Target, a Corynebacterium RusA family crossover junction endodeoxyribonuclease: MIQFEVNGIPARQGSKNLIRRGGKTWMVENDKNLPAWRDAIKRAAPALEAPLNIPLTVSAEIRLASPKKPQFEAPATRNAGDLDKYARAIGDALEQAGVIRDDSRICQWHLMKRFAKEGEQLGALITIEPH

Starting binder, a 124-residue nanobody (VHH): EVQLVESGGGLVRAGGSLRLSCAASLRTFTLGLYVIGWFRQDPGKEREFVAAINWFDGSTSYPDSVKGRFTISKDNARNAVYLQMNNLKPEDTAVYYCAVRLLLRRSKGEYVYWGQGTQVTVSS

The predicted pose of the binder on its target:
């Protein structure tokens, strides 16, 4: 079992905007925090001698900022984002960091998102296990 | 600061069996990113690799000289590794050491923590 803490503002991946400029159309990632979030994951991840290259289970407990007047006890609004988009960001970052060979090795995700508690940093607790 | 203690060595007749144990007194690596290996050494010779187990994924490796006769296993709850040695031969007589290699880039594939060893003697 590999487990490590990532501090930073969690970001989504795979939600794209169409931007038109100079007669060209561009596809860009919607979440502007994504580059910094990927970098935070890469910095927190262990530096392995070789990527893990077996079937894996990845778990993530994602800690998000609470608005002053939250609609729900959990980050379940549209602005809180979809869990699968957070998974995509984490999977790609783990691959880029050389922790896993390919995010296709992930056969099972155990994901949750919640509000960070008072005094708690935003981020994620990431766990990686053989499937 | 990993401490390794081998046990289970002794005298056995050819064709017999022994089970060696390697107990870790302290674990400094909570990530499970290590390999525990067994090595053996006769006086005046270089150490010979005997078996290894990857703690993370449970994969094992053996040289041809012991393949099919020796089996390495782990017990997560006891922080222990076992070497089951079957069909022992006089050529298996040696001091057996357990050792730890980290699965981290900085370790460069080297075994860095070693036990004191346990004597195995196989008589004809």

The target site comprised strand residues I2, Q3, L56 and I128 to P130, and loop residues M1, P46 to E49, L52 and I54. The binder's CDR1 lay by the target's N-terminus, CDR2 met the largely hydrophobic patch around I54, and CDR3 ran along A47 to E49. Numbering is sequential in each chain and follows no antibody scheme. All structures and effects on binding here were computed, and none was measured in a laboratory.

The first variant was L33→V + L103→T. Binder L33 had rested against target I2 and L48, while L103 shared a backbone hydrogen bond with target E49. Predicted binding improved greatly over the start, and this became the running best. V33 kept only the I2 contact, T103 retained the bond and also lay against E49, and binder G32 gained a backbone hydrogen bond with target M1. The shorter valine may have let CDR1 settle closer, though neither edit was tested alone.

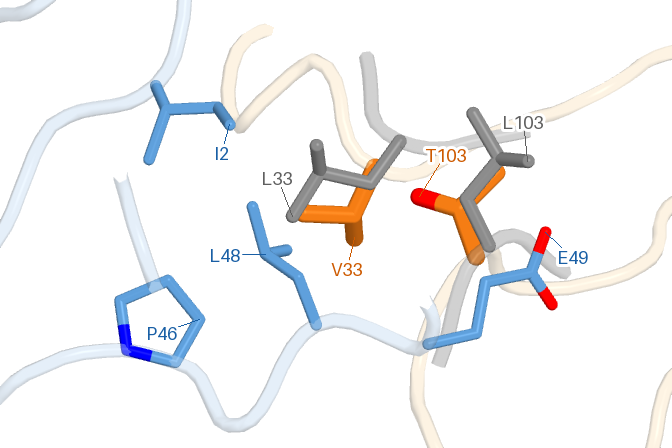
L33→V + L103→T, with old side chains in gray, new ones in orange, and target I2, P46, L48 and E49 in blue. Dashes in these pictures mark polar contacts in a single prediction; some don't hold up in repeat predictions, and the text doesn't count them.

In L31→P + D57→S + R101→Y, binder L31 had grazed target M1 to Q3, D57 had grazed I54 and P130, and R101 had formed a salt bridge with E49. Against the running best, its predicted binding was judged far worse. The binder could not be placed reliably. Tyrosine lacks the charge for that salt bridge, and proline may have distorted CDR1.

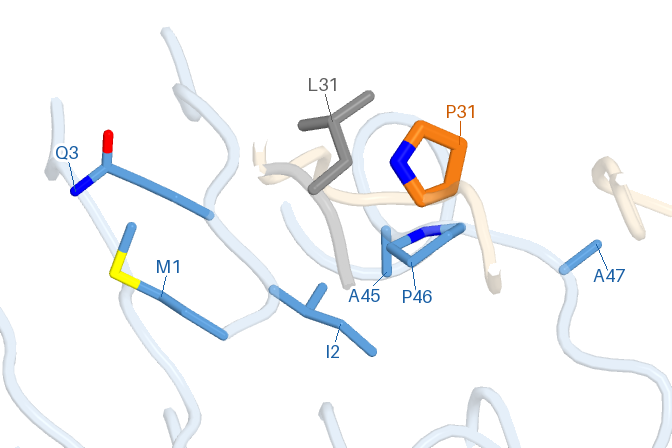
L31→P laid onto the earlier pose, near target M1 to Q3 and A45 to A47.

Next came F29→N + L31→A + E110→K. Binder F29 and E110 had no steady target contact, and L31 only brushed target M1 to Q3. The computed verdict was beneficial, and all three edits were carried forward. N29 lay against target Q3 and formed a backbone hydrogen bond with it, A31 brushed M1, and K110 had no steady partner. Since the new bond joined main-chain atoms, the smaller CDR1 side chains may have helped indirectly, by letting the loop align with the target strand.

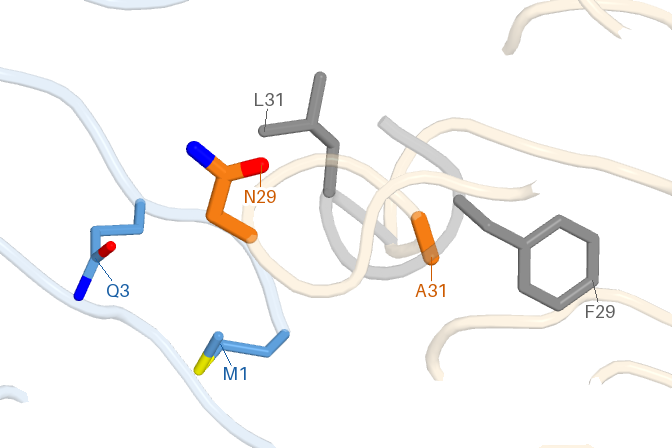
F29→N + L31→A beside target M1 and Q3, with the old binder laid onto the new pose.

G32→N + F56→E + L104→F edited every CDR. Binder G32 had bonded to the target's M1 backbone, and L104 had skimmed P46 to E49. Binder F56 had nestled among target M1, I2, L52, I54, L56 and I128 to P130. This binder was predicted to engage far less tightly than the running best. No dependable arrangement emerged. Putting a carboxylate in a mostly hydrophobic patch was a likely cost.

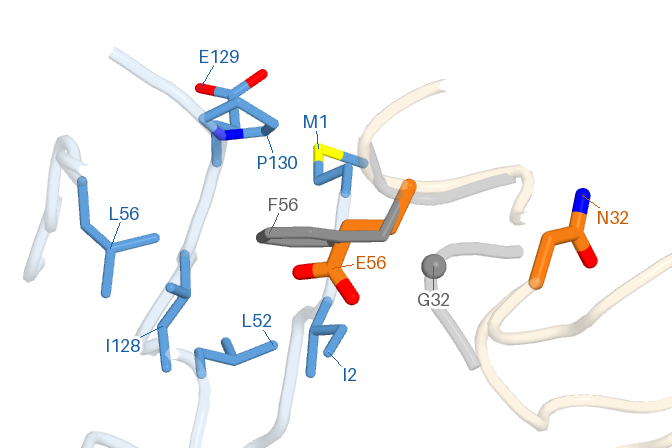
F56→E + G32→N laid onto the earlier pose, with target M1, I2, L52, L56 and I128 to P130.

T28→P + T30→M replaced two binder threonines that had only light contact with target M1. Predicted binding improved, making this the running best. P28 still just brushed M1, whereas M30 settled against target I2 and P46. Methionine's long, nonpolar side chain plausibly reached surface that threonine could not, although proline may also have helped by stiffening the loop.

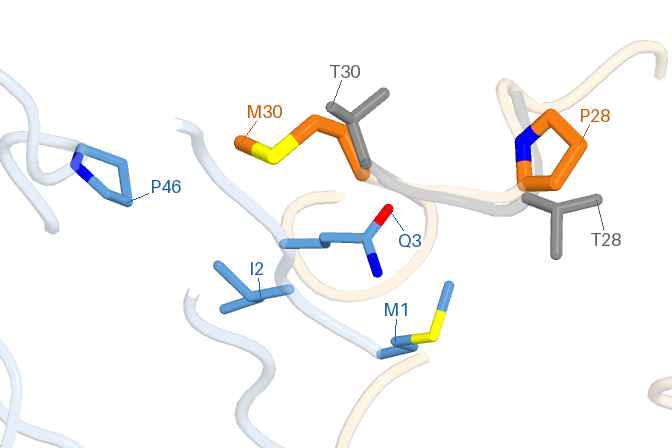
T30→M + T28→P with target M1, I2, Q3 and P46.

Before G32→W + V33→L + L104→Y, binder G32 held its backbone bond to target M1, V33 leaned on I2, and L104 skimmed P46 to E49. Scored against the running best, the variant had far worse predicted binding. Its position on the target was uncertain. Every edit added bulk, so crowding was a reasonable suspect, particularly where tryptophan replaced glycine.

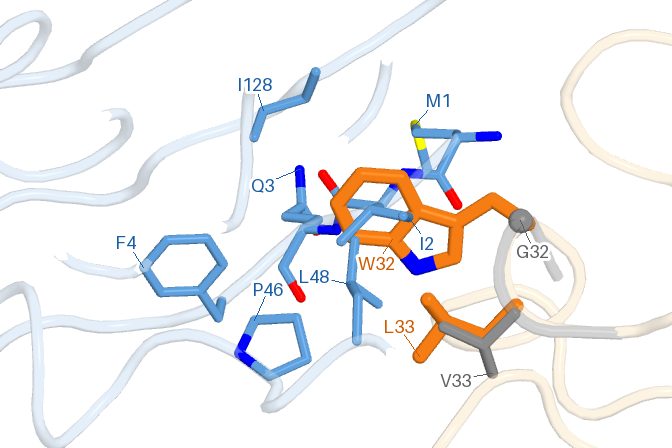
G32→W + V33→L laid onto the earlier pose, near target M1 to F4, P46, L48 and I128.

N29→M + A31→Y + F56→M followed. Binder N29 had contacted target M1 and Q3, A31 had grazed M1, and F56 had filled the hydrophobic patch. The modelled verdict was strongly detrimental. M29 preserved the contacts of N29, including the Q3 backbone bond, Y31 gained a backbone bond to M1, and binder D57 met target I54. However, M56 lacked phenylalanine's contacts with target I2, I54 and L56, and binder M30 lost P46. The thinner hydrophobic packing probably outweighed the added bond.

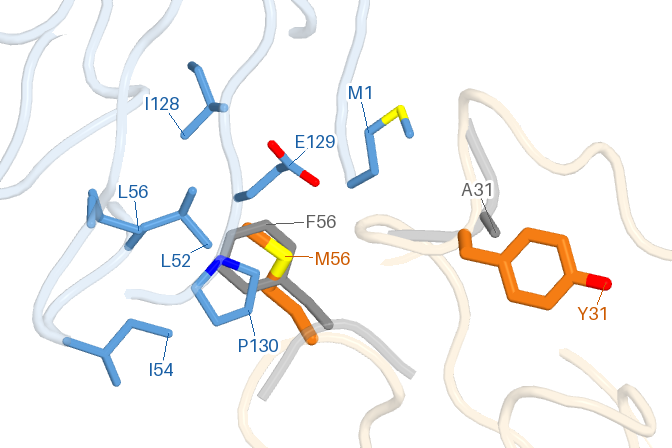
F56→M + A31→Y with target M1, L52, I54, L56 and I128 to P130.

N29→D + G32→D + F56→Y altered the binder residues bonded to the backbone of target Q3 and M1, plus the ring in the hydrophobic patch. The resulting binder was expected to hold the target far less tightly than the running best. D32 kept the M1 bond. Y56 hydrogen-bonded to the target's I128 backbone and reached M1 but lost L56, while binder V33 and D57 picked up target L48 and I54, respectively. D29 had no steady contact, and binder M30 left I2 and P46. The cost may have come from this partial release of CDR1, or from burying tyrosine's hydroxyl.

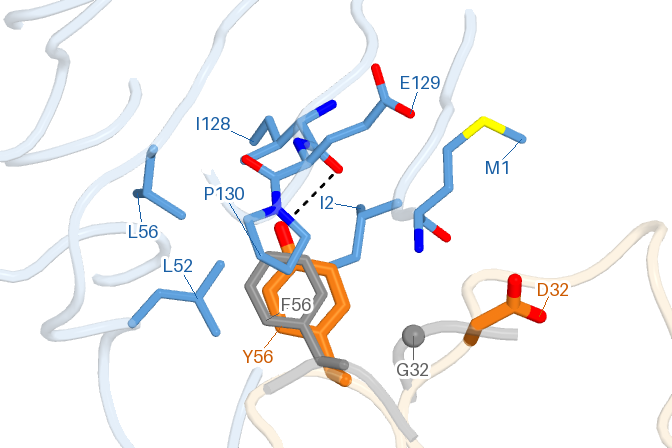
F56→Y + G32→D with target M1, I2, L52, L56 and I128 to P130.

In G32→L + L102→P, the binder's glycine had bonded to target M1 and its leucine had lightly touched E49. Predicted binding fell sharply. L32 merely grazed M1, and P102 had no steady contact. Binder N29 lost its hold on target Q3 and M30 lost I2, although F56 gained M1 and D57 gained I54. A side chain at 32 may have disturbed the fit of CDR1 along the target's N-terminus.

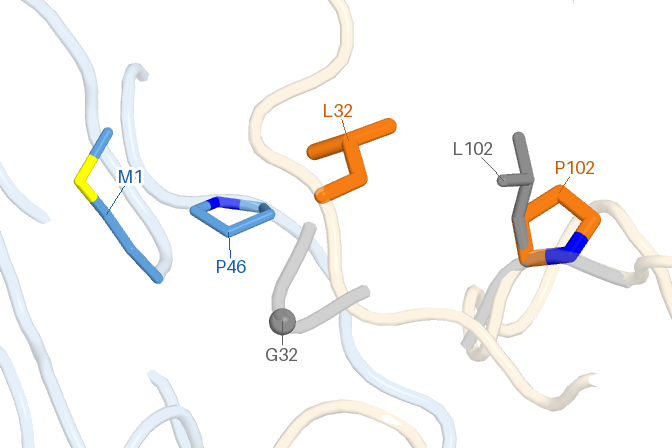
G32→L + L102→P with target M1 and P46, the old binder laid onto the new pose.

R101→S + L104→F changed the binder's salt-bridge partner for target E49 and a leucine lying loosely beside target P46 to E49. Its computed binding was judged far worse than that of the running best. The prediction settled on no trustworthy placement. Serine is short and neutral, so loss of the charge pair was a plausible cause, though the phenylalanine could have contributed.

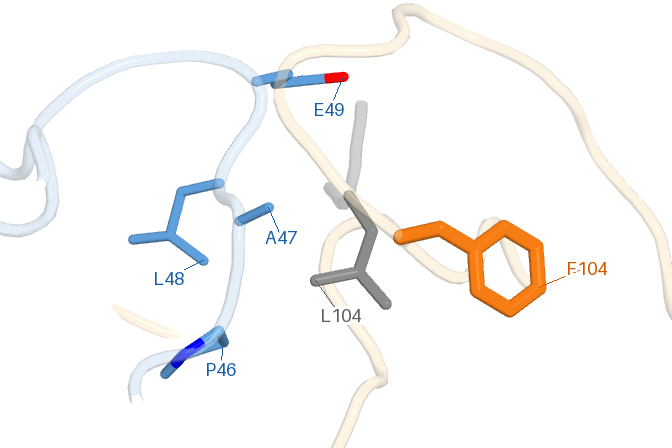
L104→F laid onto the earlier pose, beside target P46 to E49.

G32→R + V33→P replaced binder neighbours that had bonded to target M1 and rested on I2, respectively. The predicted effect was strongly detrimental. P33 contacted target I2 and L48, and binder F56 gained M1, but R32 only brushed M1 and P46. The backbone bonds to M1 and Q3 both disappeared, as did binder M30's contact with I2. This resembled the variant with leucine at 32, again suggesting that the loop fitted best with glycine.

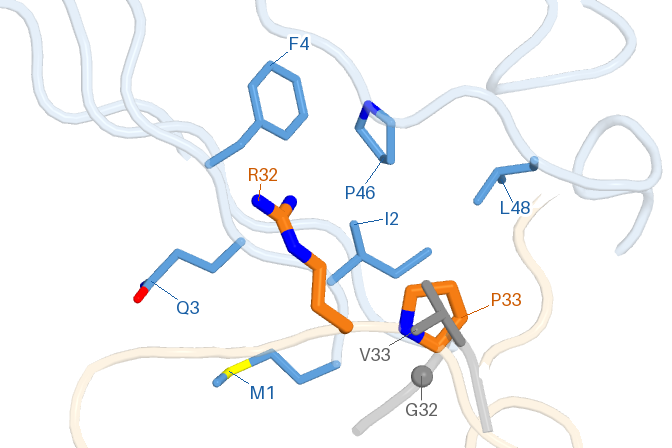
V33→P + G32→R with target M1 to F4, P46 and L48.

L104→A + R105→W lay within CDR3. Binder L104 had skimmed target P46 to E49, while R105 had hydrogen-bonded to the backbones of A47 and L48 and lain against E49. This binder was predicted to engage much more weakly than the running best. It had no reliable pose from which to read contacts. A rigid, neutral indole may have been a poor substitute for flexible arginine beside backbone carbonyls and an acidic residue.

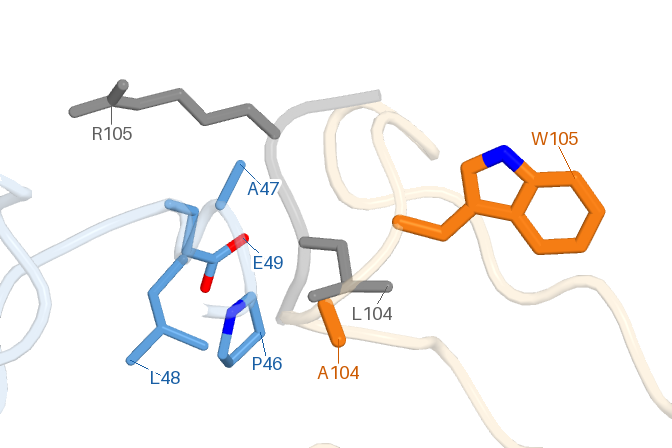
R105→W + L104→A laid onto the earlier pose, along target P46 to E49.

F56→I + R101→I put isoleucine at the binder positions facing the target's hydrophobic patch and E49. Modelled binding was greatly reduced. The complex could not be predicted with confidence. Isoleucine cannot form a salt bridge, and its branched shape probably covered the patch less well than a ring, but the two effects could not be separated.

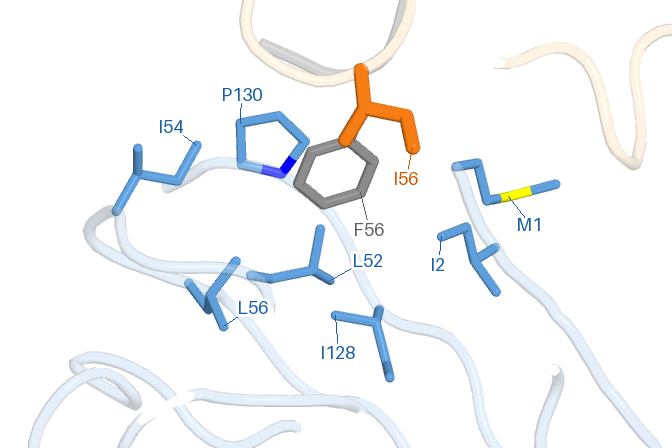
F56→I laid onto the earlier pose, among target M1, I2, L52, I54, L56, I128 and P130.

In V33→E + R101→K, binder V33 had sat against target I2 and R101 had paired with E49. Compared with the running best, predicted binding was far worse. No convincing placement was found. Lysine kept the positive charge, so either arginine's reach and geometry mattered, or glutamate was costly beside nonpolar I2, or both.

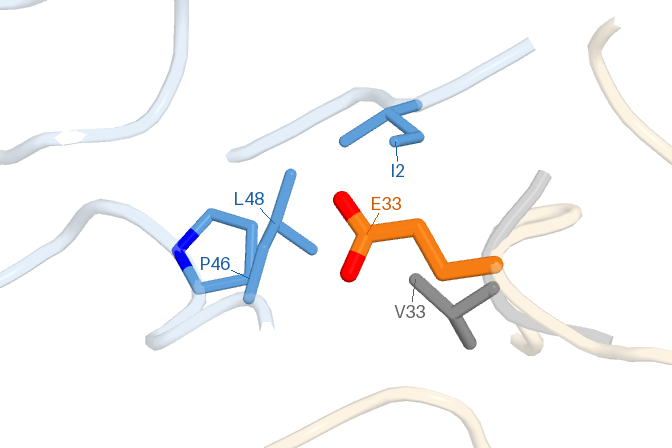
V33→E laid onto the earlier pose, near target I2, P46 and L48.

P28→V + R101→S + L102→K edited binder P28, which had grazed target M1, and R101 and L102, which had respectively paired with and brushed target E49. The computed verdict was strongly detrimental. The binder's position was again unresolved. A lysine next door apparently could not stand in for the arginine, although losing the proline may also have mattered.

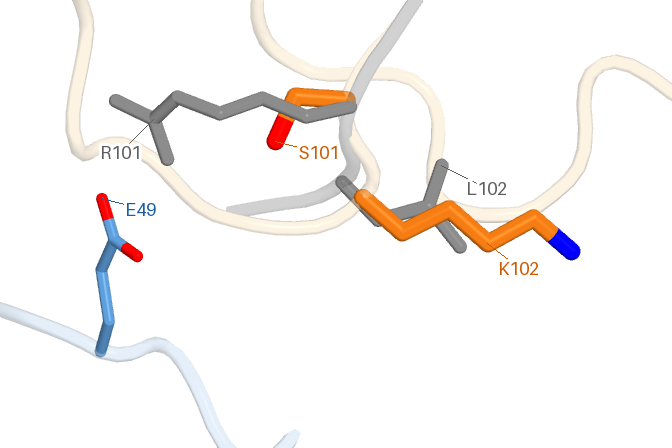
R101→S + L102→K laid onto the earlier pose, with target E49.

The best design overall carried T28→P + F29→N + T30→M + L31→A + L33→V + L103→T + E110→K. It had a confidently modelled interface and was predicted to bind far better than the start.

Final sequence: EVQLVESGGGLVRAGGSLRLSCAASLRPNMAGVYVIGWFRQDPGKEREFVAAINWFDGSTSYPDSVKGRFTISKDNARNAVYLQMNNLKPEDTAVYYCAVRLTLRRSKGKYVYWGQGTQVTVSS

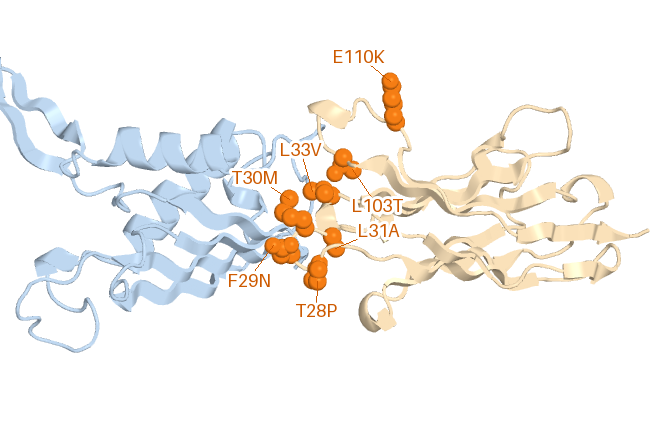
The final complex, with the target in pale blue, the binder in pale orange, and side chains that differ from the start as orange spheres.

Because edits always came in groups, the preferences of single positions are inferences. In the binder's CDR1, the predictions favored backbone pairing from 29 to target Q3 and from G32 to target M1, supported by a long nonpolar M30 against I2 and P46, a small residue at 31 and a compact V33 against I2. In CDR2 they favored phenylalanine at 56, spanning target I2, L52, I54, L56 and I128 to P130. In CDR3 they favored R101 for the salt bridge to target E49, with T103 and R105 hydrogen-bonded along the backbone of A47 to E49.

Every variant that replaced binder G32, F56 or R101 was predicted to bind far worse, even with a close relative such as tyrosine at 56 or lysine at 101. The same held for variants that changed L104, despite its light contact, and for the one that changed R105. The predictions therefore favored keeping those residues, and avoiding acidic side chains where the binder faced the target's N-terminus or hydrophobic patch.